A nanobody against phosphopantetheine adenylyltransferase

The surface that this nanobody covered on phosphopantetheine adenylyltransferase, an enzyme of coenzyme A biosynthesis, was largely helical, with exposed nonpolar side chains set among polar and charged ones. All structures and binding changes described here were computed, and none was measured.

Target sequence: MRRAVSSGSFDPVTNGHVDLFERAANQFDELIIVVSVNNKKSPLFSLEERVALLKQATAHIPNIVVEPFTGLLVEYAKTNGASAIIRGLRSSTDYDYEENIAAMNKTIVPEVDTLFFMTKPEYSYVSSSIVKEAASYGSDVSSLVPEPVAQALKKAYTVNG

Starting nanobody: QVQLQESGGGLVQAGGSLRLSCAASGRTSELYAVGWFRQAPGKEREFVTAISLKTGRTNYADSVKGRFTISRDNAKNTAYLQMNSLKPEDTAVYYCAGYDINGNTIRGMDAYWGQGTQVTVSS

This is the structural model for those sequences.
Amino acid sequence: MRRAVSSGSFDPVTNGHVDLFERAANQFDELIIVVSVNNKKSPLFSLEERVALLKQATAHIPNIVVEPFTGLLVEYAKTNGASAIIRGLRSSTDYDYEENIAAMNKTIVPEVDTLFFMTKPEYSYVSSSIVKEAASYGSDVSSLVPEPVAQALKKAYTVNG
Amino acid sequence: QVQLQESGGGLVQAGGSLRLSCAASGRTSELYAVGWFRQAPGKEREFVTAISLKTGRTNYADSVKGRFTISRDNAKNTAYLQMNSLKPEDTAVYYCAGYDINGNTIRGMDAYWGQGTQVTVSS
């Protein structure tokens, strides 16, 4: 079995993330999406909400498992028999940071490689932070995130009463 | 809250040796691995070597393998980079970095790499 992991806060998950997951899941027998616990100060969505949105956003991908985790991703990968960590690259700044993380991970658990997928041009500017900022100003983000996420953002920044 | 400080750089003739130090302070129990990176003028920062503080496992870039040795003294919270058979191509600013138990890199103060330590190898 070829298993991979991909991690993030996913606060919230975006279409860029789902594209990454679809492409990675097509290359492996199983992809575990690891939701980082308490990796950000003051997340918009609770851990439970982020996990639920991820499951909804990836329901069309049969070989995905969504799991919360605290700790080193590379040790998680080793413990769960994953041979690869999957990361997306959007910019040169992401590359420098991700390359450093990958080099350190290789030192800790050499049997786990990091595979980078270049973000499609239409998602190169999409991040959870940009999406949240745009939504907070009332901008329509429905083209940037899965539909359940668009509804969750609308609810988070408006009062339905 | 873990801080790292590089030292030991200098000017050396090709074929010579230097030893760099990376001293950790603060919440050093959260430090899981230490690595060295370098940046030559006009080039991207590149990985040199790293060591796991838990296992002692090391990793080296191909360009330095056999010439550089990373080691640790966990009692002193210090990693050392012994650089032998130095070449002009090794001229760079050397930075140490850490990897904490939560998977984050430690880049020195204020989320930047800090000053580093200059290594200059003359021919």

Residues were numbered sequentially along each chain, without an antibody scheme. In the starting model, binder Tyr99 in CDR3 lay against target Leu72, Met104 and Ile108 and hydrogen-bonded to Asn105. The binder's framework residues Phe37 and Phe47 covered target Asn100, Ala103 and Met104, while CDR1 met target Ile108 and CDR2 met Thr107. Each mutant was compared with its parent, the best design up to that point.

Owing to Ile51→Lys in CDR2, the complex was predicted to weaken. The isoleucine had only grazed target Thr107, and the mutant could not be placed reliably, so the contacts offered no explanation.

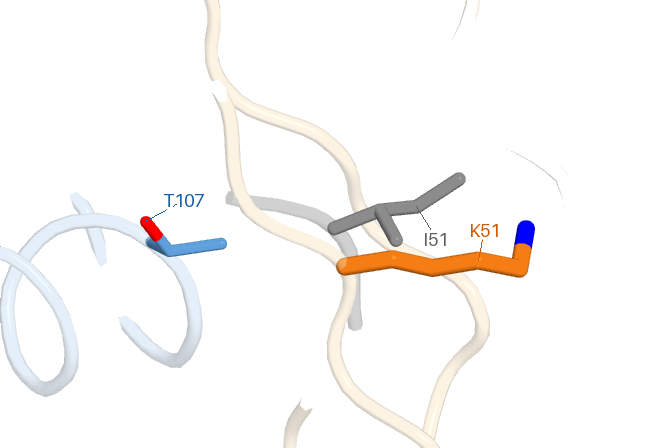
Ile51→Lys beside target Thr107, with the old side chain gray, the new one orange and target residues blue. Dashes in these pictures mark polar contacts in a single prediction; only those that persist from model to model count as bonds in the text.

The binder was changed by Tyr99→Arg, with no net effect on predicted binding. The tyrosine's contacts around target Met104 were lost, and the nanobody took a different pose, in which the arginine hydrogen-bonded to the backbone of target Ala59 and Ile61. The tie therefore did not show that arginine suited the original site, and the parent was kept.

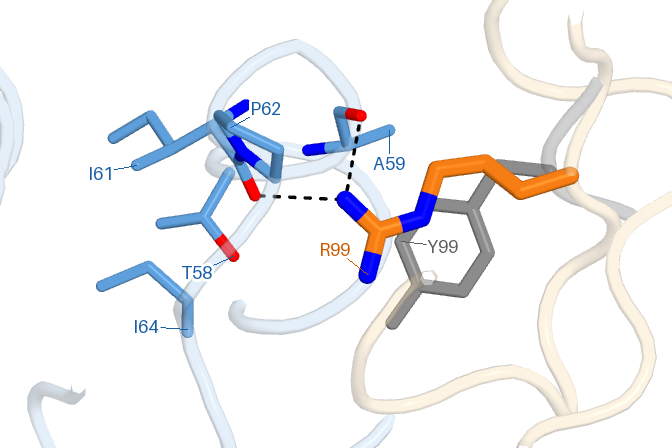
Tyr99→Arg near target Ala59 and Ile61, with the parent laid onto the new pose.

According to the structural model, Ser52→Gly in CDR2 together with Asp100→Asn in CDR3 left binding about the same. The old residues had lightly touched target Thr107 and Leu72, respectively. The pose again differed, with the glycine just reaching target His60 and the asparagine finding no steady partner. Neither mutation was retained.

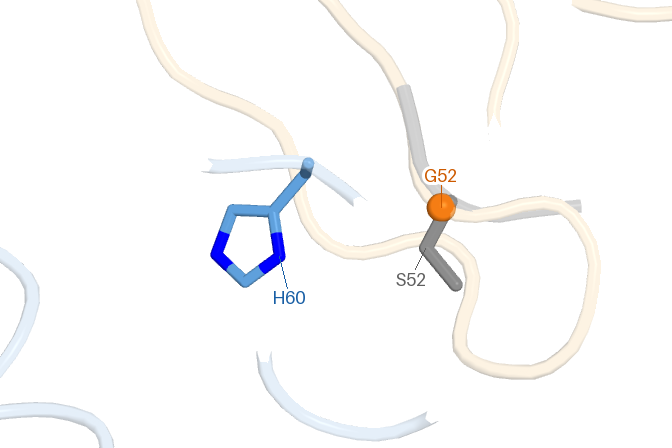
Ser52→Gly near target His60, with the parent laid onto the new pose.

Owing to Ala111→Leu in CDR3, the modelled complex strengthened greatly. The alanine had made no lasting contact, whereas the leucine, in a shifted pose, packed against target Asn100, Ile101 and Met104. Its larger side chain probably buried a mostly nonpolar patch of helix that a methyl group could not reach. This mutant became the parent.

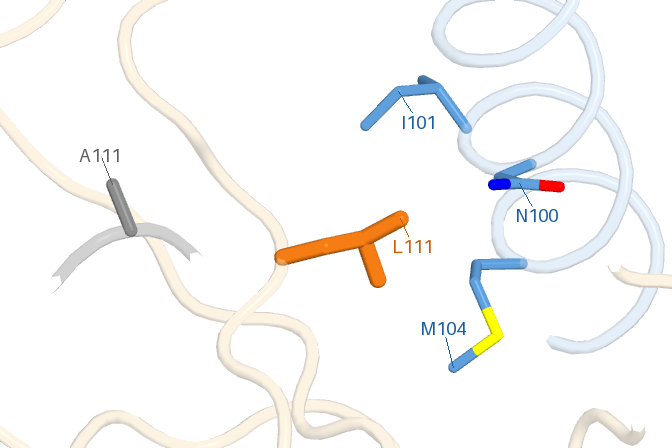
Ala111→Leu with target Asn100, Ile101 and Met104, the old binder laid onto the new pose.

The binder was next altered by Ala33→Asp in CDR1 and Thr105→Ile in CDR3, and a severe impairment of predicted binding followed. The alanine had rested on target Ile108, and the threonine had brushed target Asn38. No dependable pose emerged. A carboxylate against isoleucine would plausibly be costly, but the two mutations were not tested apart.

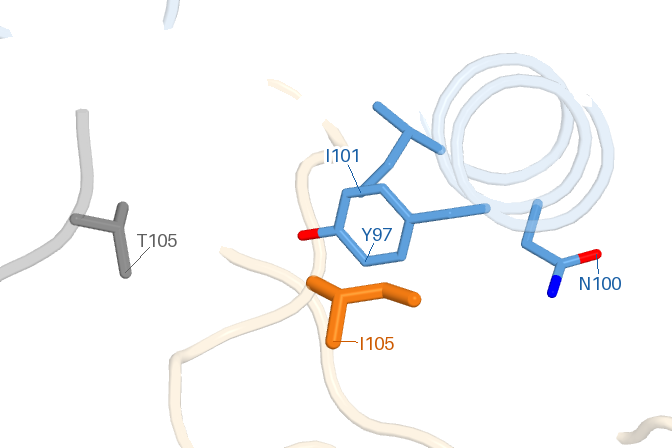
Thr105→Ile with target Tyr97, Asn100 and Ile101, the mutant laid onto the parent's pose.

According to the model, Ile106→Glu and Met109→Glu, both in CDR3, greatly increased binding. Binder Ile106 had scarcely reached target Ser36, but Glu106 formed a backbone-to-backbone hydrogen bond with target Ser9 and also bonded to His17. Binder Glu109 kept the methionine's packing against target Leu72, added a hydrogen bond to the backbone of Leu73, and bonded through its own backbone to Tyr97. Elsewhere, binder Ser52 settled against target Ile108, and binder Ile101 against target Asn38 and Leu72. The new polar bonds may have seated the loop more closely. Both mutations were carried forward in the new parent.

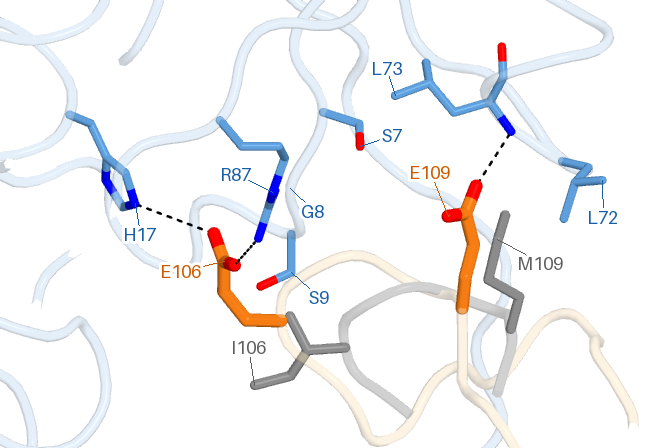
Ile106→Glu and Met109→Glu among target Ser9, His17, Leu72 and Leu73.

Owing to Asn59→Tyr in CDR2, the complex was predicted to weaken sharply. The asparagine had both touched and hydrogen-bonded to target Thr107, while the tyrosine lay against Lys106 and Thr107 without that bond. The pose shifted, and although binder Asp100 gained a salt bridge to target Lys40, the backbone bond to target Ser9 and some packing on Ile108 and Leu72 disappeared. The bulky ring seemed to have disturbed the fit well beyond its own site.

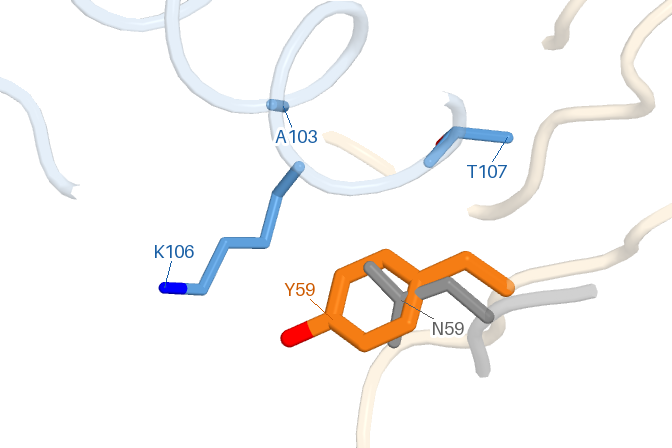
Asn59→Tyr beside target Ala103, Lys106 and Thr107.

The binder was changed by Arg107→Ser in CDR3, and little followed for computed binding. The arginine had lain against target Arg87, Tyr97 and Ile101 and formed a salt bridge with Glu98. The serine only skimmed target Ser7, Ser36 and Arg87, and binder Gly108 lost its backbone bond to target Asn38. Relief of repulsion from Arg87 may have offset these losses. The parent stood.

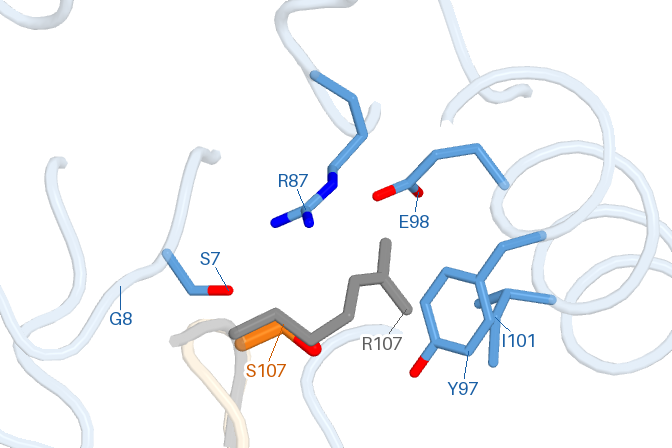
Arg107→Ser among target Arg87, Tyr97, Glu98 and Ile101.

According to the structural model, Gly35→Leu in CDR1 greatly decreased binding. The glycine had been just within reach of target Met104, and the mutant had no trustworthy pose. There was probably no room for a large side chain, either against the helix or within the nanobody.

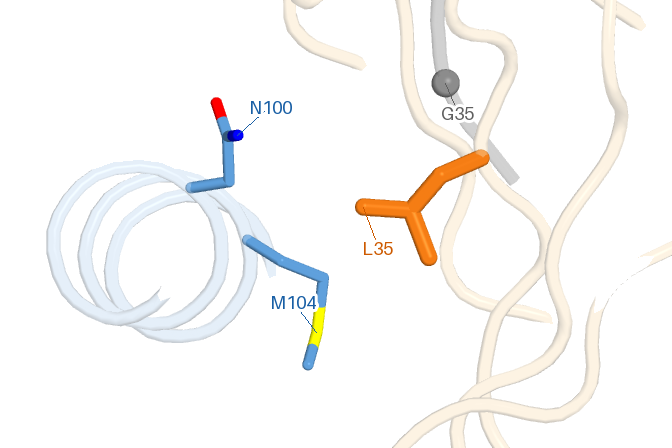
Gly35→Leu near target Asn100 and Met104.

With Glu106→Ala in CDR3, the complex was predicted to hold much as before. The hydrogen bond to target His17 vanished, but the backbone bond to Ser9 survived. The glutamate side chain thus appeared dispensable, suggesting that the earlier gain came from binder Glu109, from removing Ile106, or from both. The parent kept Glu106.

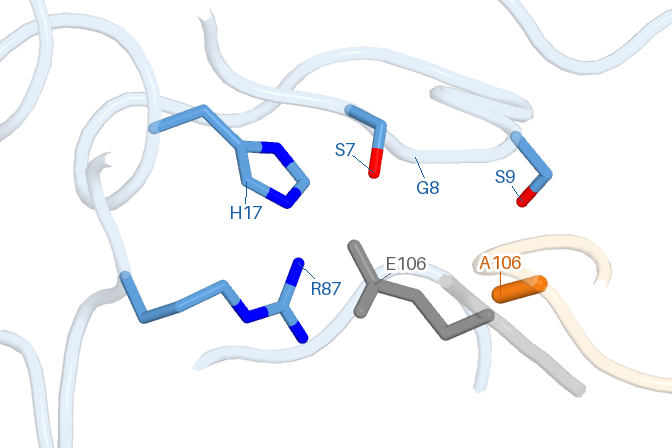
Glu106→Ala beside target Ser9 and His17.

The binder received Ala33→Ile in CDR1 and Asp110→Trp in CDR3, and the predicted result was a large impairment. The alanine had contacted target Ile108, and the aspartate had hydrogen-bonded to target Tyr97. The mutant could not be positioned with confidence. Crowding at either site, or loss of the bond, could have been responsible.

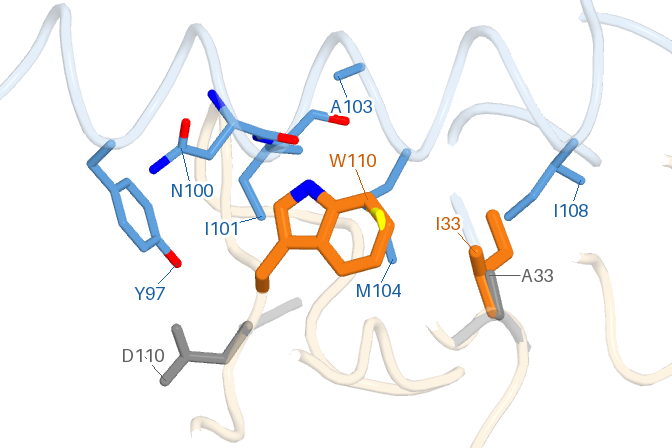
Ala33→Ile and Asp110→Trp with target Tyr97, Met104 and Ile108, the mutant laid onto the parent's pose.

According to the model, Arg107→Glu in CDR3 left binding essentially unaffected. The reversal exchanged a salt bridge with target Glu98 for one with Arg87, and a like charge at Arg87 for one at Glu98. Binder Glu109 also paired with target Arg87 but lost its bond to the Leu73 backbone. Lying between opposite charges, this position apparently favored neither sign, in keeping with the serine result. The arginine was retained.

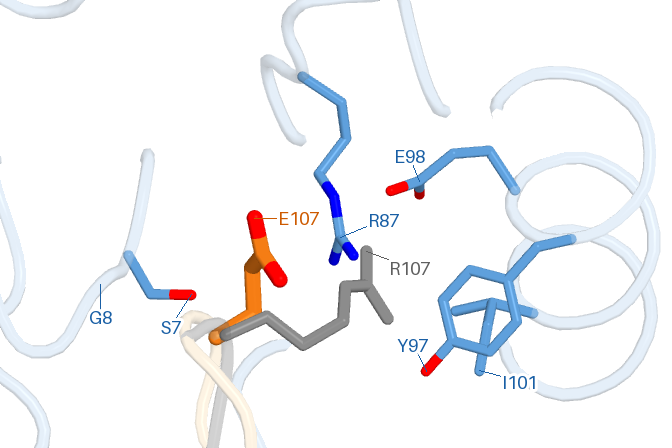
Arg107→Glu with target Arg87, Tyr97 and Glu98.

Owing to Asn102→Leu in CDR3, the computed complex weakened. The asparagine had made only glancing contact with target Asn38, and the leucine made none that persisted. So small a change in contacts did not explain the loss, although an effect on loop shape was possible.

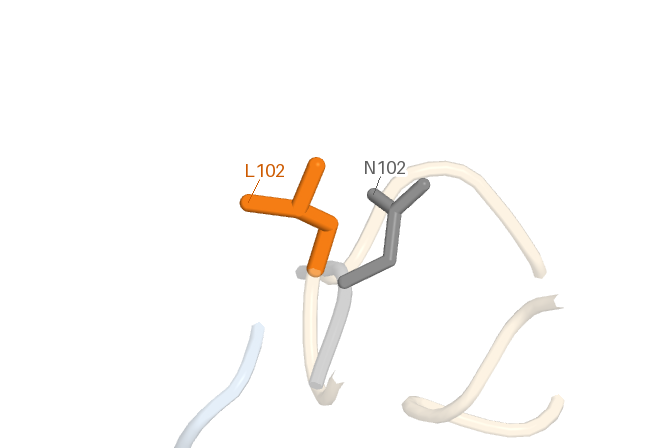
Asn102→Leu, with no target residue near enough to be drawn.

The binder was changed once more by Ile51→Lys, now in the current parent, and no net effect on binding was predicted. Both side chains merely grazed target Thr107. The more extensive interface may have tolerated a mutation that the starting design could not. The lysine was not adopted.

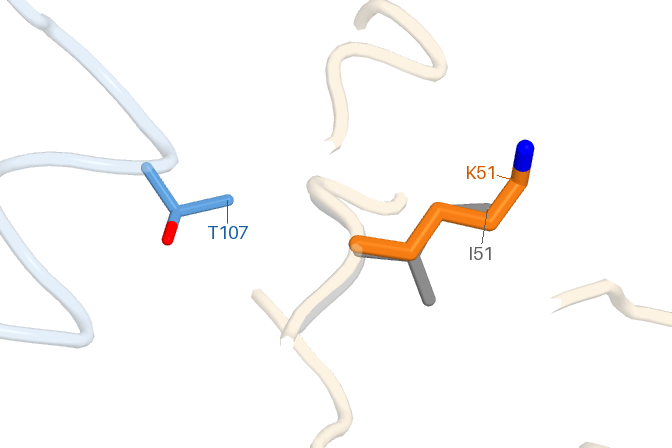
Ile51→Lys in the later parent, beside target Thr107.

According to the structural model, Ser52→Arg in CDR2 with Leu111→Asp in CDR3 decreased binding drastically. The serine had sat against target Ile108 and the leucine against target Asn100, Ile101 and Met104, and no reliable pose remained. A charge on that mostly nonpolar patch was a likely cause, though the bulky arginine could have contributed.

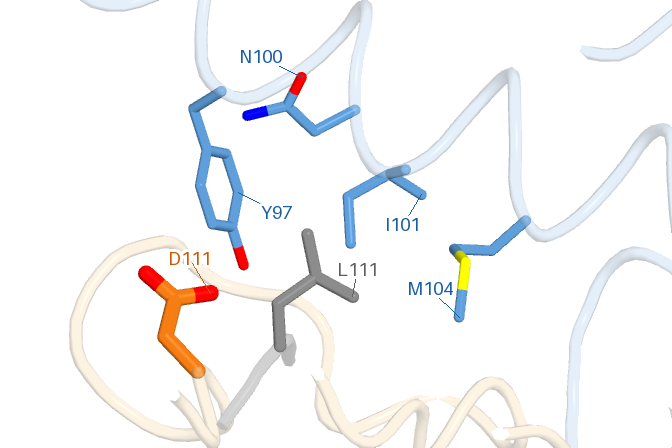
Leu111→Asp with target Asn100, Ile101 and Met104, the mutant laid onto the parent's pose.

The best design overall carried Ile106→Glu, Met109→Glu and Ala111→Leu. It was predicted to bind far better than the starting nanobody, with a confidently modelled interface.

Final nanobody: QVQLQESGGGLVQAGGSLRLSCAASGRTSELYAVGWFRQAPGKEREFVTAISLKTGRTNYADSVKGRFTISRDNAKNTAYLQMNSLKPEDTAVYYCAGYDINGNTERGEDLYWGQGTQVTVSS

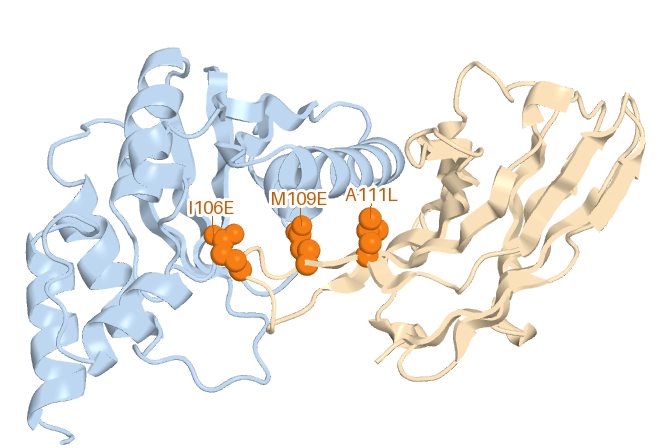
The final complex, with the target pale blue, the binder pale orange and the mutated side chains as orange spheres.

The predictions favored a binder that covered the target helix from Asn100 to Ile108 with nonpolar side chains, notably leucine at binder position 111 alongside the existing Phe37 and Tyr99. Around this core they favored hydrogen-bonding residues, with binder Asn59 at target Thr107 and binder Glu109 at the backbone of target Leu73, together with CDR3 backbone bonds to target Ser9 and Asn38. Binder position 106 accepted glutamate or alanine, and position 107 accepted either charge or serine. The predictions disfavored bulk at binder positions 35 and 59 and leucine at 102. Less certainly, since the evidence came from double mutants, they argued for keeping binder Ala33 small and for avoiding a charge at position 111.